Nanobody substitutions against 5-hydroxyisourate hydrolase

The target is 5-hydroxyisourate hydrolase from Pezizomycotina: MSSNPPAKPPITCHVLDTTIGRPAANIPVTLTLYPSSSSSSTTSSSNLSFTATTNTDGRVTSWTPSTPFSSTTLAEAFAQAGDQRYALTFDTEAYFGERGIATFFPEVEVKFVVREGGKGEHYHVPVLLGPFGYTTYRGS

The starting nanobody, numbered sequentially like the target, is: EVQLVESGGGLVQAGESLRLSCAASGSKYRIYSMGWYRQPPGKQREGVAAITYRGILYYAESVKGRFAISKANAKNTVYLQMNSLRPEDTAVYYCKVIYLGKEYWGQGTQVTVSS

Here is the predicted structure of the unmutated complex.
Amino acid sequence: MSSNPPAKPPITCHVLDTTIGRPAANIPVTLTLYPSSSSSSTTSSSNLSFTATTNTDGRVTSWTPSTPFSSTTLAEAFAQAGDQRYALTFDTEAYFGERGIATFFPEVEVKFVVREGGKGEHYHVPVLLGPFGYTTYRGS
Amino acid sequence: EVQLVESGGGLVQAGESLRLSCAASGSKYRIYSMGWYRQPPGKQREGVAAITYRGILYYAESVKGRFAISKANAKNTVYLQMNSLRPEDTAVYYCKVIYLGKEYWGQGTQVTVSS
């Protein structure tokens, strides 16, 4: 996975505020892993959830396990077999609201798939965020 | 910072009911989840019930059908209705909140169920 620095989570994100051309700090972010049909686990019918806020560089670099009654980390969840469906949810209304800016988006949600054959890769999701438009893609 | 105020604990007889409440204050943003854990005497803390901001409910198997969690969204207050109480439900009950990627815990309220 990573070389020798402290391990990074397998999924990260970054938000740039396009109204000012700078990182968007303090955005509440949720990462959701949806249930898989390939699992025999007793928790297969429930989402796994992880939460964070973007840091001063507009990045999420660590996640708090946030699934009720579960301490499953993102690393443990990511290591499960099979294709995995994720969503990143950005509380963009909270971000712009703190700045006195009305936004068209109550939140921005980016869904993506991690395929079984891609479990050796890192997944980075940049978001170029404005109050009335956004762009996202798979970054590096 | 989020401040949590728990109430509603006490001493009751088996078969009776109690209602716990937990009010969260100081949040500027939505709270991701609210719920209860409990720590029975001499045992590890265990999950009891939780509700997320999207309204998804979670219950421990041992309390399904007897306990009900609900939320008053306007007040960021969560309630745990505990019916058909058993001596095994004796524990310190802790409110837990997930907010802005951090866990917040209440100070706990004692529930004692005598046989």

Every structure and outcome here is a computational prediction, not a measurement.

1. What does Y29W + I98T do to the starting design, the first parent? The calculation rates the two about equally. In CDR1, W29 keeps tyrosine's hydrogen bond to target E98, while trading target P28 for helix residues E93 and G97. In CDR3, I98 only grazes the target, and T98 makes no lasting contact. The parent stays.

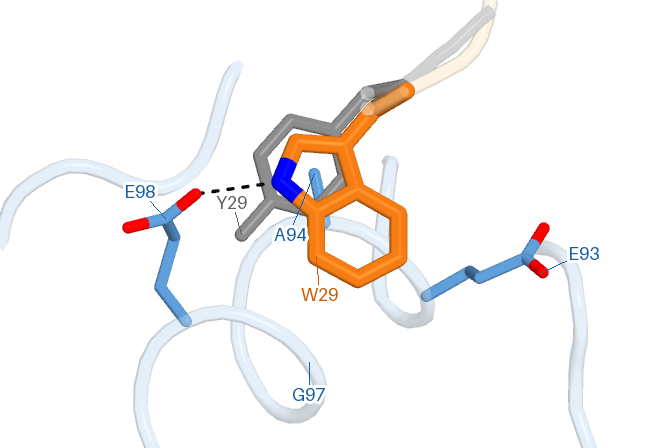
Y29W near target E93, A94, G97 and E98, with the old binder overlaid on the new pose, the old side chain gray, the new orange and the target blue. In every panel, a dashed line is a polar contact in that particular model; some don't hold up in repeat predictions, and the text doesn't count them.

2. How does R30S + I98H compare? The calculation has no real preference, and the parent remains. S30 gives up arginine's salt bridges to target D91 and E107, while H98 hydrogen-bonds to target T51 and touches S66. Gain and loss may cancel, or both may matter little.

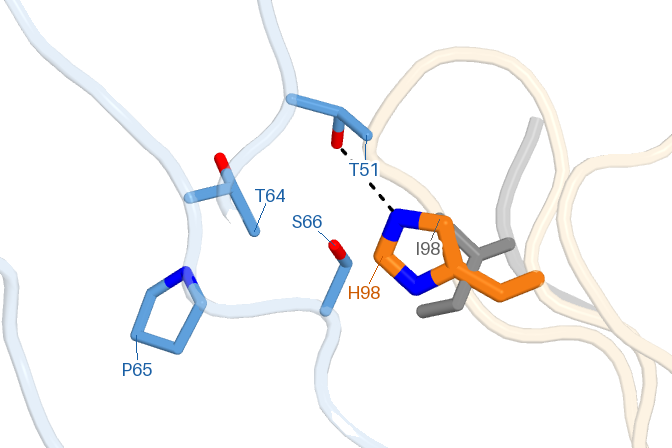
I98H near target T51, T64, P65 and S66.

3. What happens with K28T + R30S + I98F? This mutant is disfavored by the calculation. The salt bridges from binder position 30 disappear again, and T28 loses lysine's light touch on target E98. F98 rests against target S66 but cannot hydrogen-bond as histidine does, perhaps leaving the losses uncompensated.

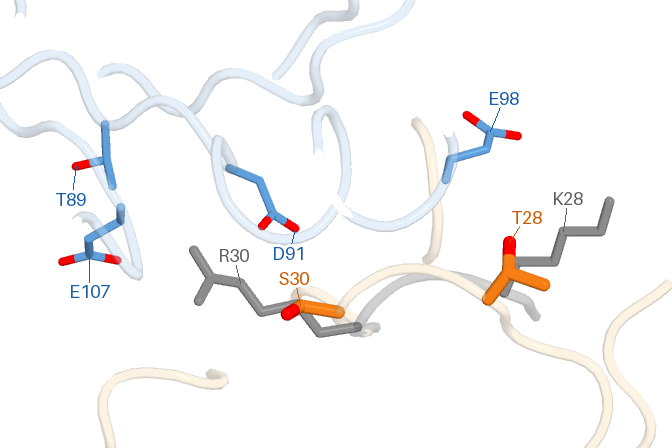
R30S and K28T near target T89, D91, E98 and E107.

4. Where does S33T + Y53F lead? The calculation strongly disfavors it. T33 in CDR1 just reaches target P68, and F53 in CDR2, lacking tyrosine's hydroxyl, brushes target E107 but no longer T89. Binder Y29 also loses its hold on target E98. These modest changes do not readily explain so large a drop.

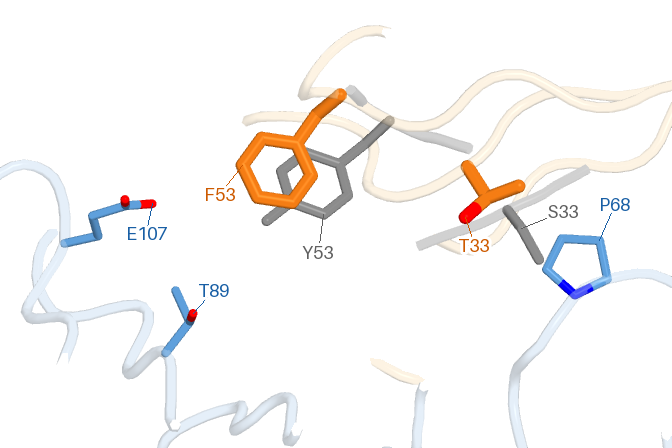
Y53F and S33T near target P68, T89 and E107.

5. How does Y32W + Y58K fare? It is heavily disfavored. W32 lies against target P28 and T30, giving up tyrosine's hydrogen bond to S49 and contacts with T51 and S66. In CDR2, K58 still reaches target P68 and F69 and bonds to the P68 backbone, but lysine may suit this nonpolar patch less than a ring does.

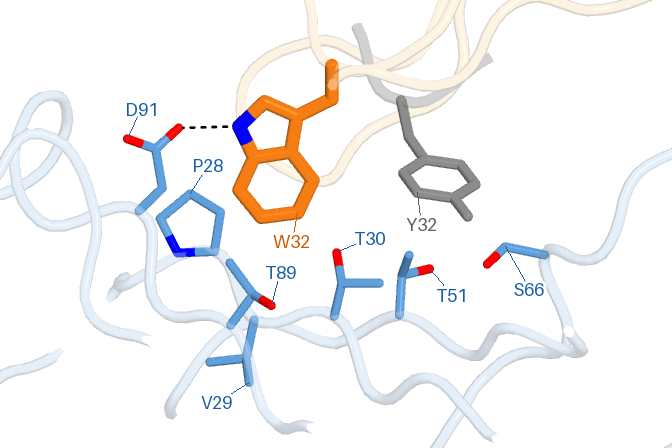
Y32W near target P28, T30, T51, S66 and D91.

6. What comes of Y29W + Y58G + G101R? The calculation disfavors the mutant, and its pose shifts. W29 makes no hydrogen bond to target E98 this time, and G58 leaves target P68 and F69 largely uncovered. In CDR3, R101 replaces a backbone hydrogen bond to target T64 with a bond to T53, which apparently cannot offset the losses.

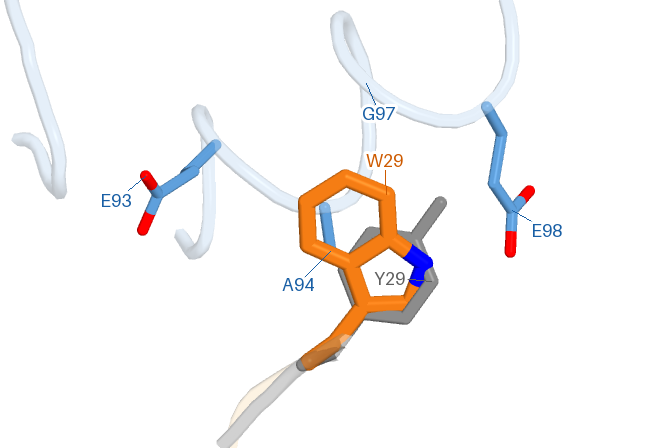
Y29W near target E93, A94, G97 and E98, with the old binder overlaid on the new pose.

7. What about R30Y + Y58K? The pair is strongly disfavored, and the binder cannot be placed reliably. Y30 lacks the charge that pairs with target D91 and E107, and K58 removes the ring beside target P68 and F69. Disturbing both regions together may be too much.

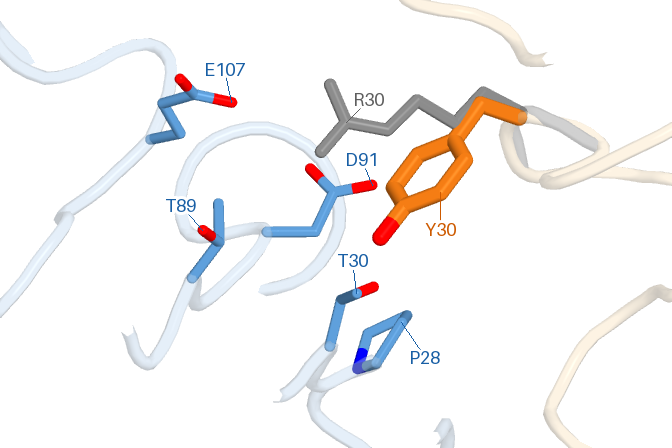
R30Y near target P28, T30, T89, D91 and E107.

8. How is Y32N + L100R judged? It is disfavored by the calculation. The short N32 only skims target T30, losing tyrosine's broad contact and its hydrogen bond to S49. In CDR3, R100 leaves target P28 and T53 for a salt bridge with E98. An exposed charge pair may be poor compensation for lost packing.

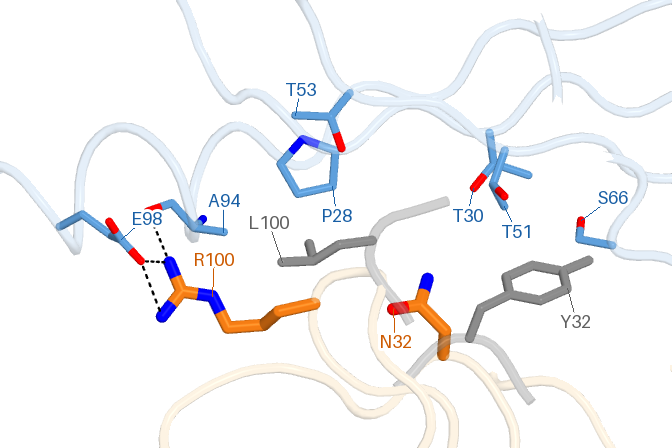
Y32N and L100R near target P28, T30, T51, T53 and E98.

9. What is the effect of K28R + I98D + G101Q? The calculation favors this mutant, which becomes the parent. Where glycine offers a backbone hydrogen bond to target T64, Q101 bonds to the strand residues T51 and T53 and lies against T51, A52 and T64. R28 and D98 make little contact, so glutamine is the likeliest contributor, though it is not tested alone.

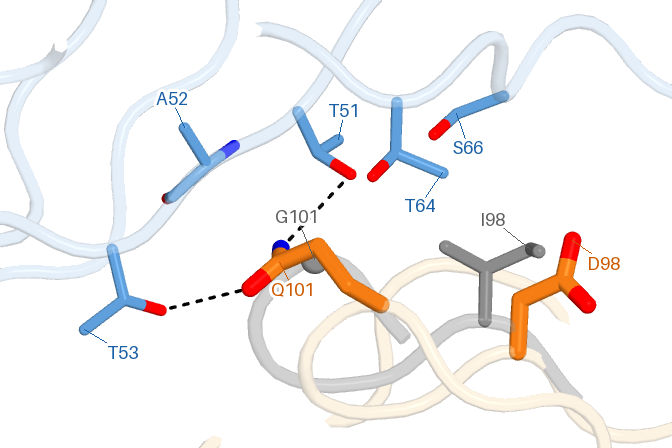
G101Q and I98D near target T51, A52, T53, T64 and S66.

10. How does the new parent respond to Y32D + A50L + Y53F? The mutant is heavily disfavored, with no dependable pose. D32 puts a negative charge where a ring meets target T30, T51 and S66. In CDR2, L50 may crowd target P68 and F69, which alanine already touches, while F53 removes a hydroxyl near target E107. Any of these could be responsible.

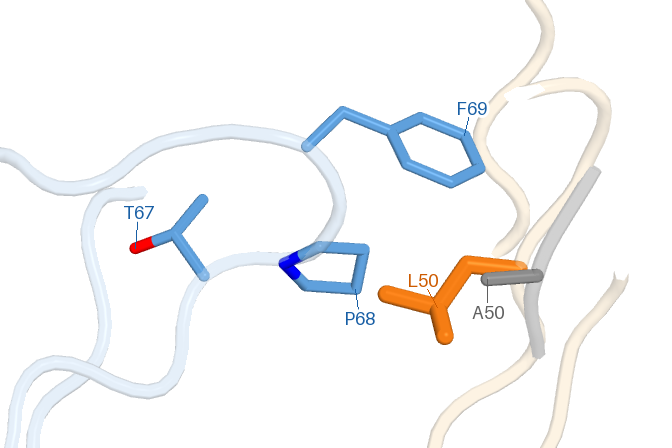
A50L overlaid on the parent's pose, near target T67, P68 and F69.

11. What follows from Y53F + R54G + Q101G? The calculation disfavors it by a wide margin. In CDR2, G54 abandons arginine's salt bridges to target E107 and E109 and its hydrogen bond to T89, and F53 loses steady contact. G101 gives up the bonds to target T51 and T53. Polar anchors thus vanish from separate loops, plausibly explaining the drop.

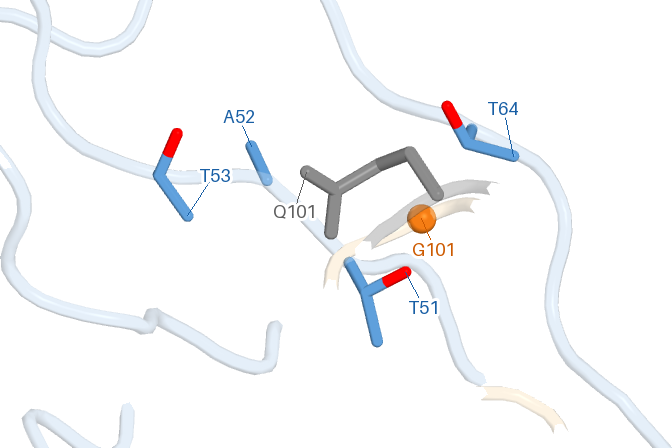
Q101G near target T51, A52, T53 and T64.

12. And T52I + R54G? This too is strongly disfavored. I52 meets target P68 more fully than threonine does, but G54 again forfeits target T89, E107 and E109, and binder Q101 loses its bond to target T53. The recurrence suggests that R54 matters, although glycine could also loosen the loop.

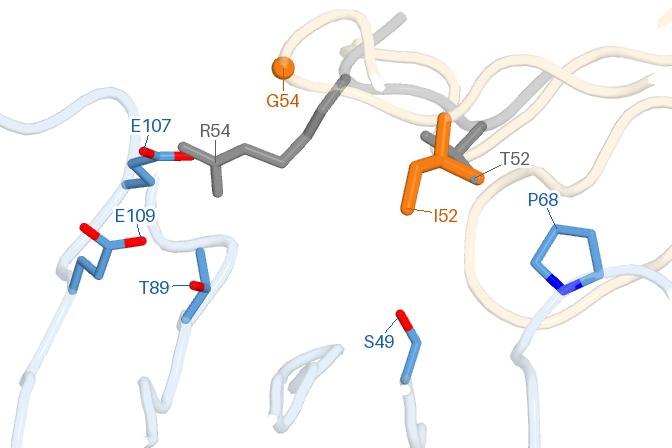
R54G and T52I near target S49, P68, T89, E107 and E109.

13. What does A50V + Q101L bring? It is favored by the calculation and becomes the parent. V50 keeps alanine's contacts with target P68 and F69, presumably filling the space better. L101 exchanges glutamine's hydrogen bonds for packing against target P28, T51 and A52, and binder Y32 also gains P28. This strand surface seems to welcome nonpolar cover, though the credit cannot be divided.

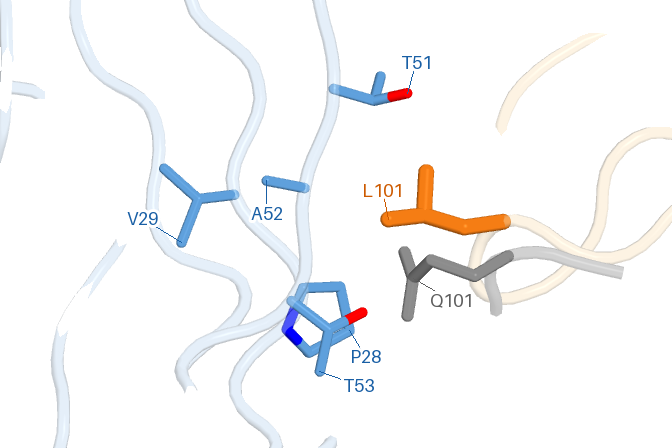
Q101L near target P28, T51, A52 and T53, with the old binder overlaid on the new pose.

14. How does Y32H + R54N + Y58W turn out? The calculation strongly disfavors it, and the binder repositions. H32 hydrogen-bonds to target S66, whereas the parent's Y32 bonds to D91. N54 swaps the salt bridges to target E107 and E109 for hydrogen bonds to T32, N47 and S49. W58 retains target P68 and F69 but loses S46 and N47. The new bonds appear not to replace the old anchors.

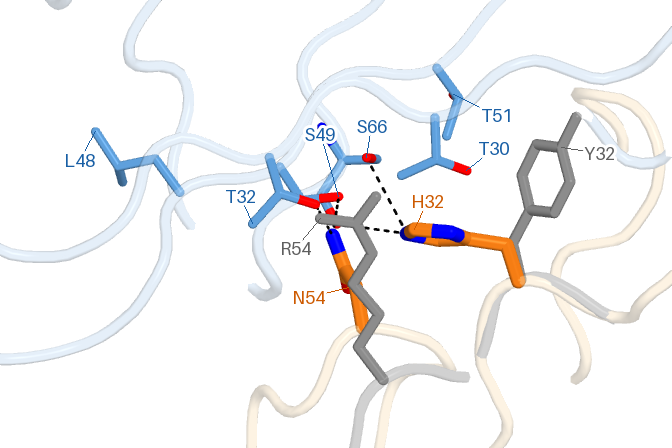
R54N and Y32H near target T32, S49, T51 and S66, with the old binder overlaid on the new pose.

15. Where does V50I + L100F stand? It is disfavored relative to the parent. I50 touches target P68 and F69 as valine does, and F100 covers target P28, V29, T51 and A52, where L100 only grazes D91 and A94. However, binder Y29 loses target E93, G97 and the E98 backbone, so the extra bulk may nudge CDR1 away from the helix.

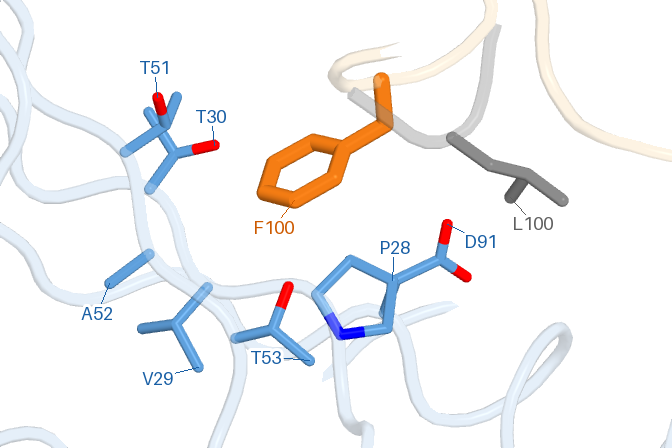
L100F near target P28, V29, T51 and A52.

16. What results from Y29M + I56P + Y58P? The mutant is heavily disfavored and yields no trustworthy pose. M29 lacks the hydroxyl available to target E98, P56 replaces a light contact with target N47, and P58 removes the ring beside target P68 and F69. The prolines may also distort CDR2.

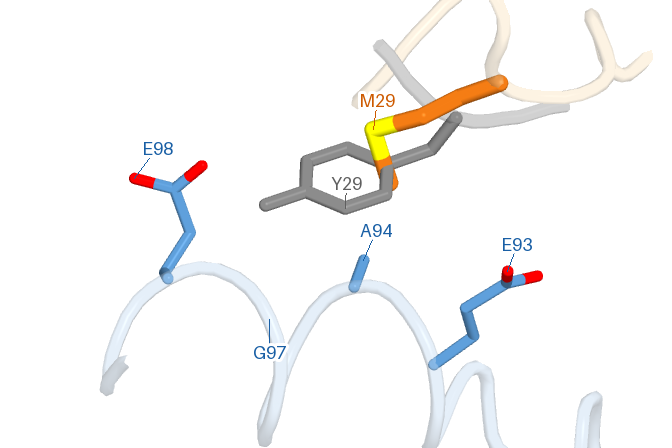
Y29M overlaid on the parent's pose, near target E93, A94, G97 and E98.

The best design is mutant 13, carrying K28R + A50V + I98D + G101L. It is strongly favored over the start and has a confidently predicted interface: EVQLVESGGGLVQAGESLRLSCAASGSRYRIYSMGWYRQPPGKQREGVAVITYRGILYYAESVKGRFAISKANAKNTVYLQMNSLRPEDTAVYYCKVDYLLKEYWGQGTQVTVSS

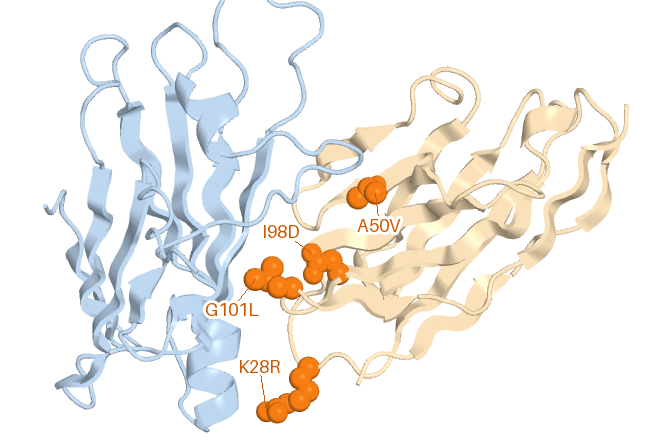
The final complex, with the target pale blue, the binder pale orange and side chains that differ from the start as orange spheres.

The predictions favor positive charge facing the target's acidic residues: binder R30 with D91 and E107, R54 with E107 and E109, and, in the final model, R28 with E98. They also favor tyrosines, which combine a ring with hydrogen bonding: binder Y29 at target E98, Y32 at P28 and D91, Y53 at E107, and Y58 at P68, F69 and the N47 backbone. Moderate nonpolar side chains complete the interface, with binder V50 joining framework Y37 at target F69, and L101 covering target P28, T51 and A52.

Binder position 98 appears tolerant, and W29 and S30 each occur in a mutant that matches its parent. The predictions argue against replacing binder Y32, Y53, R54 or Y58, or exceeding valine's size at 50. Since every mutant combines substitutions, these preferences remain inferences.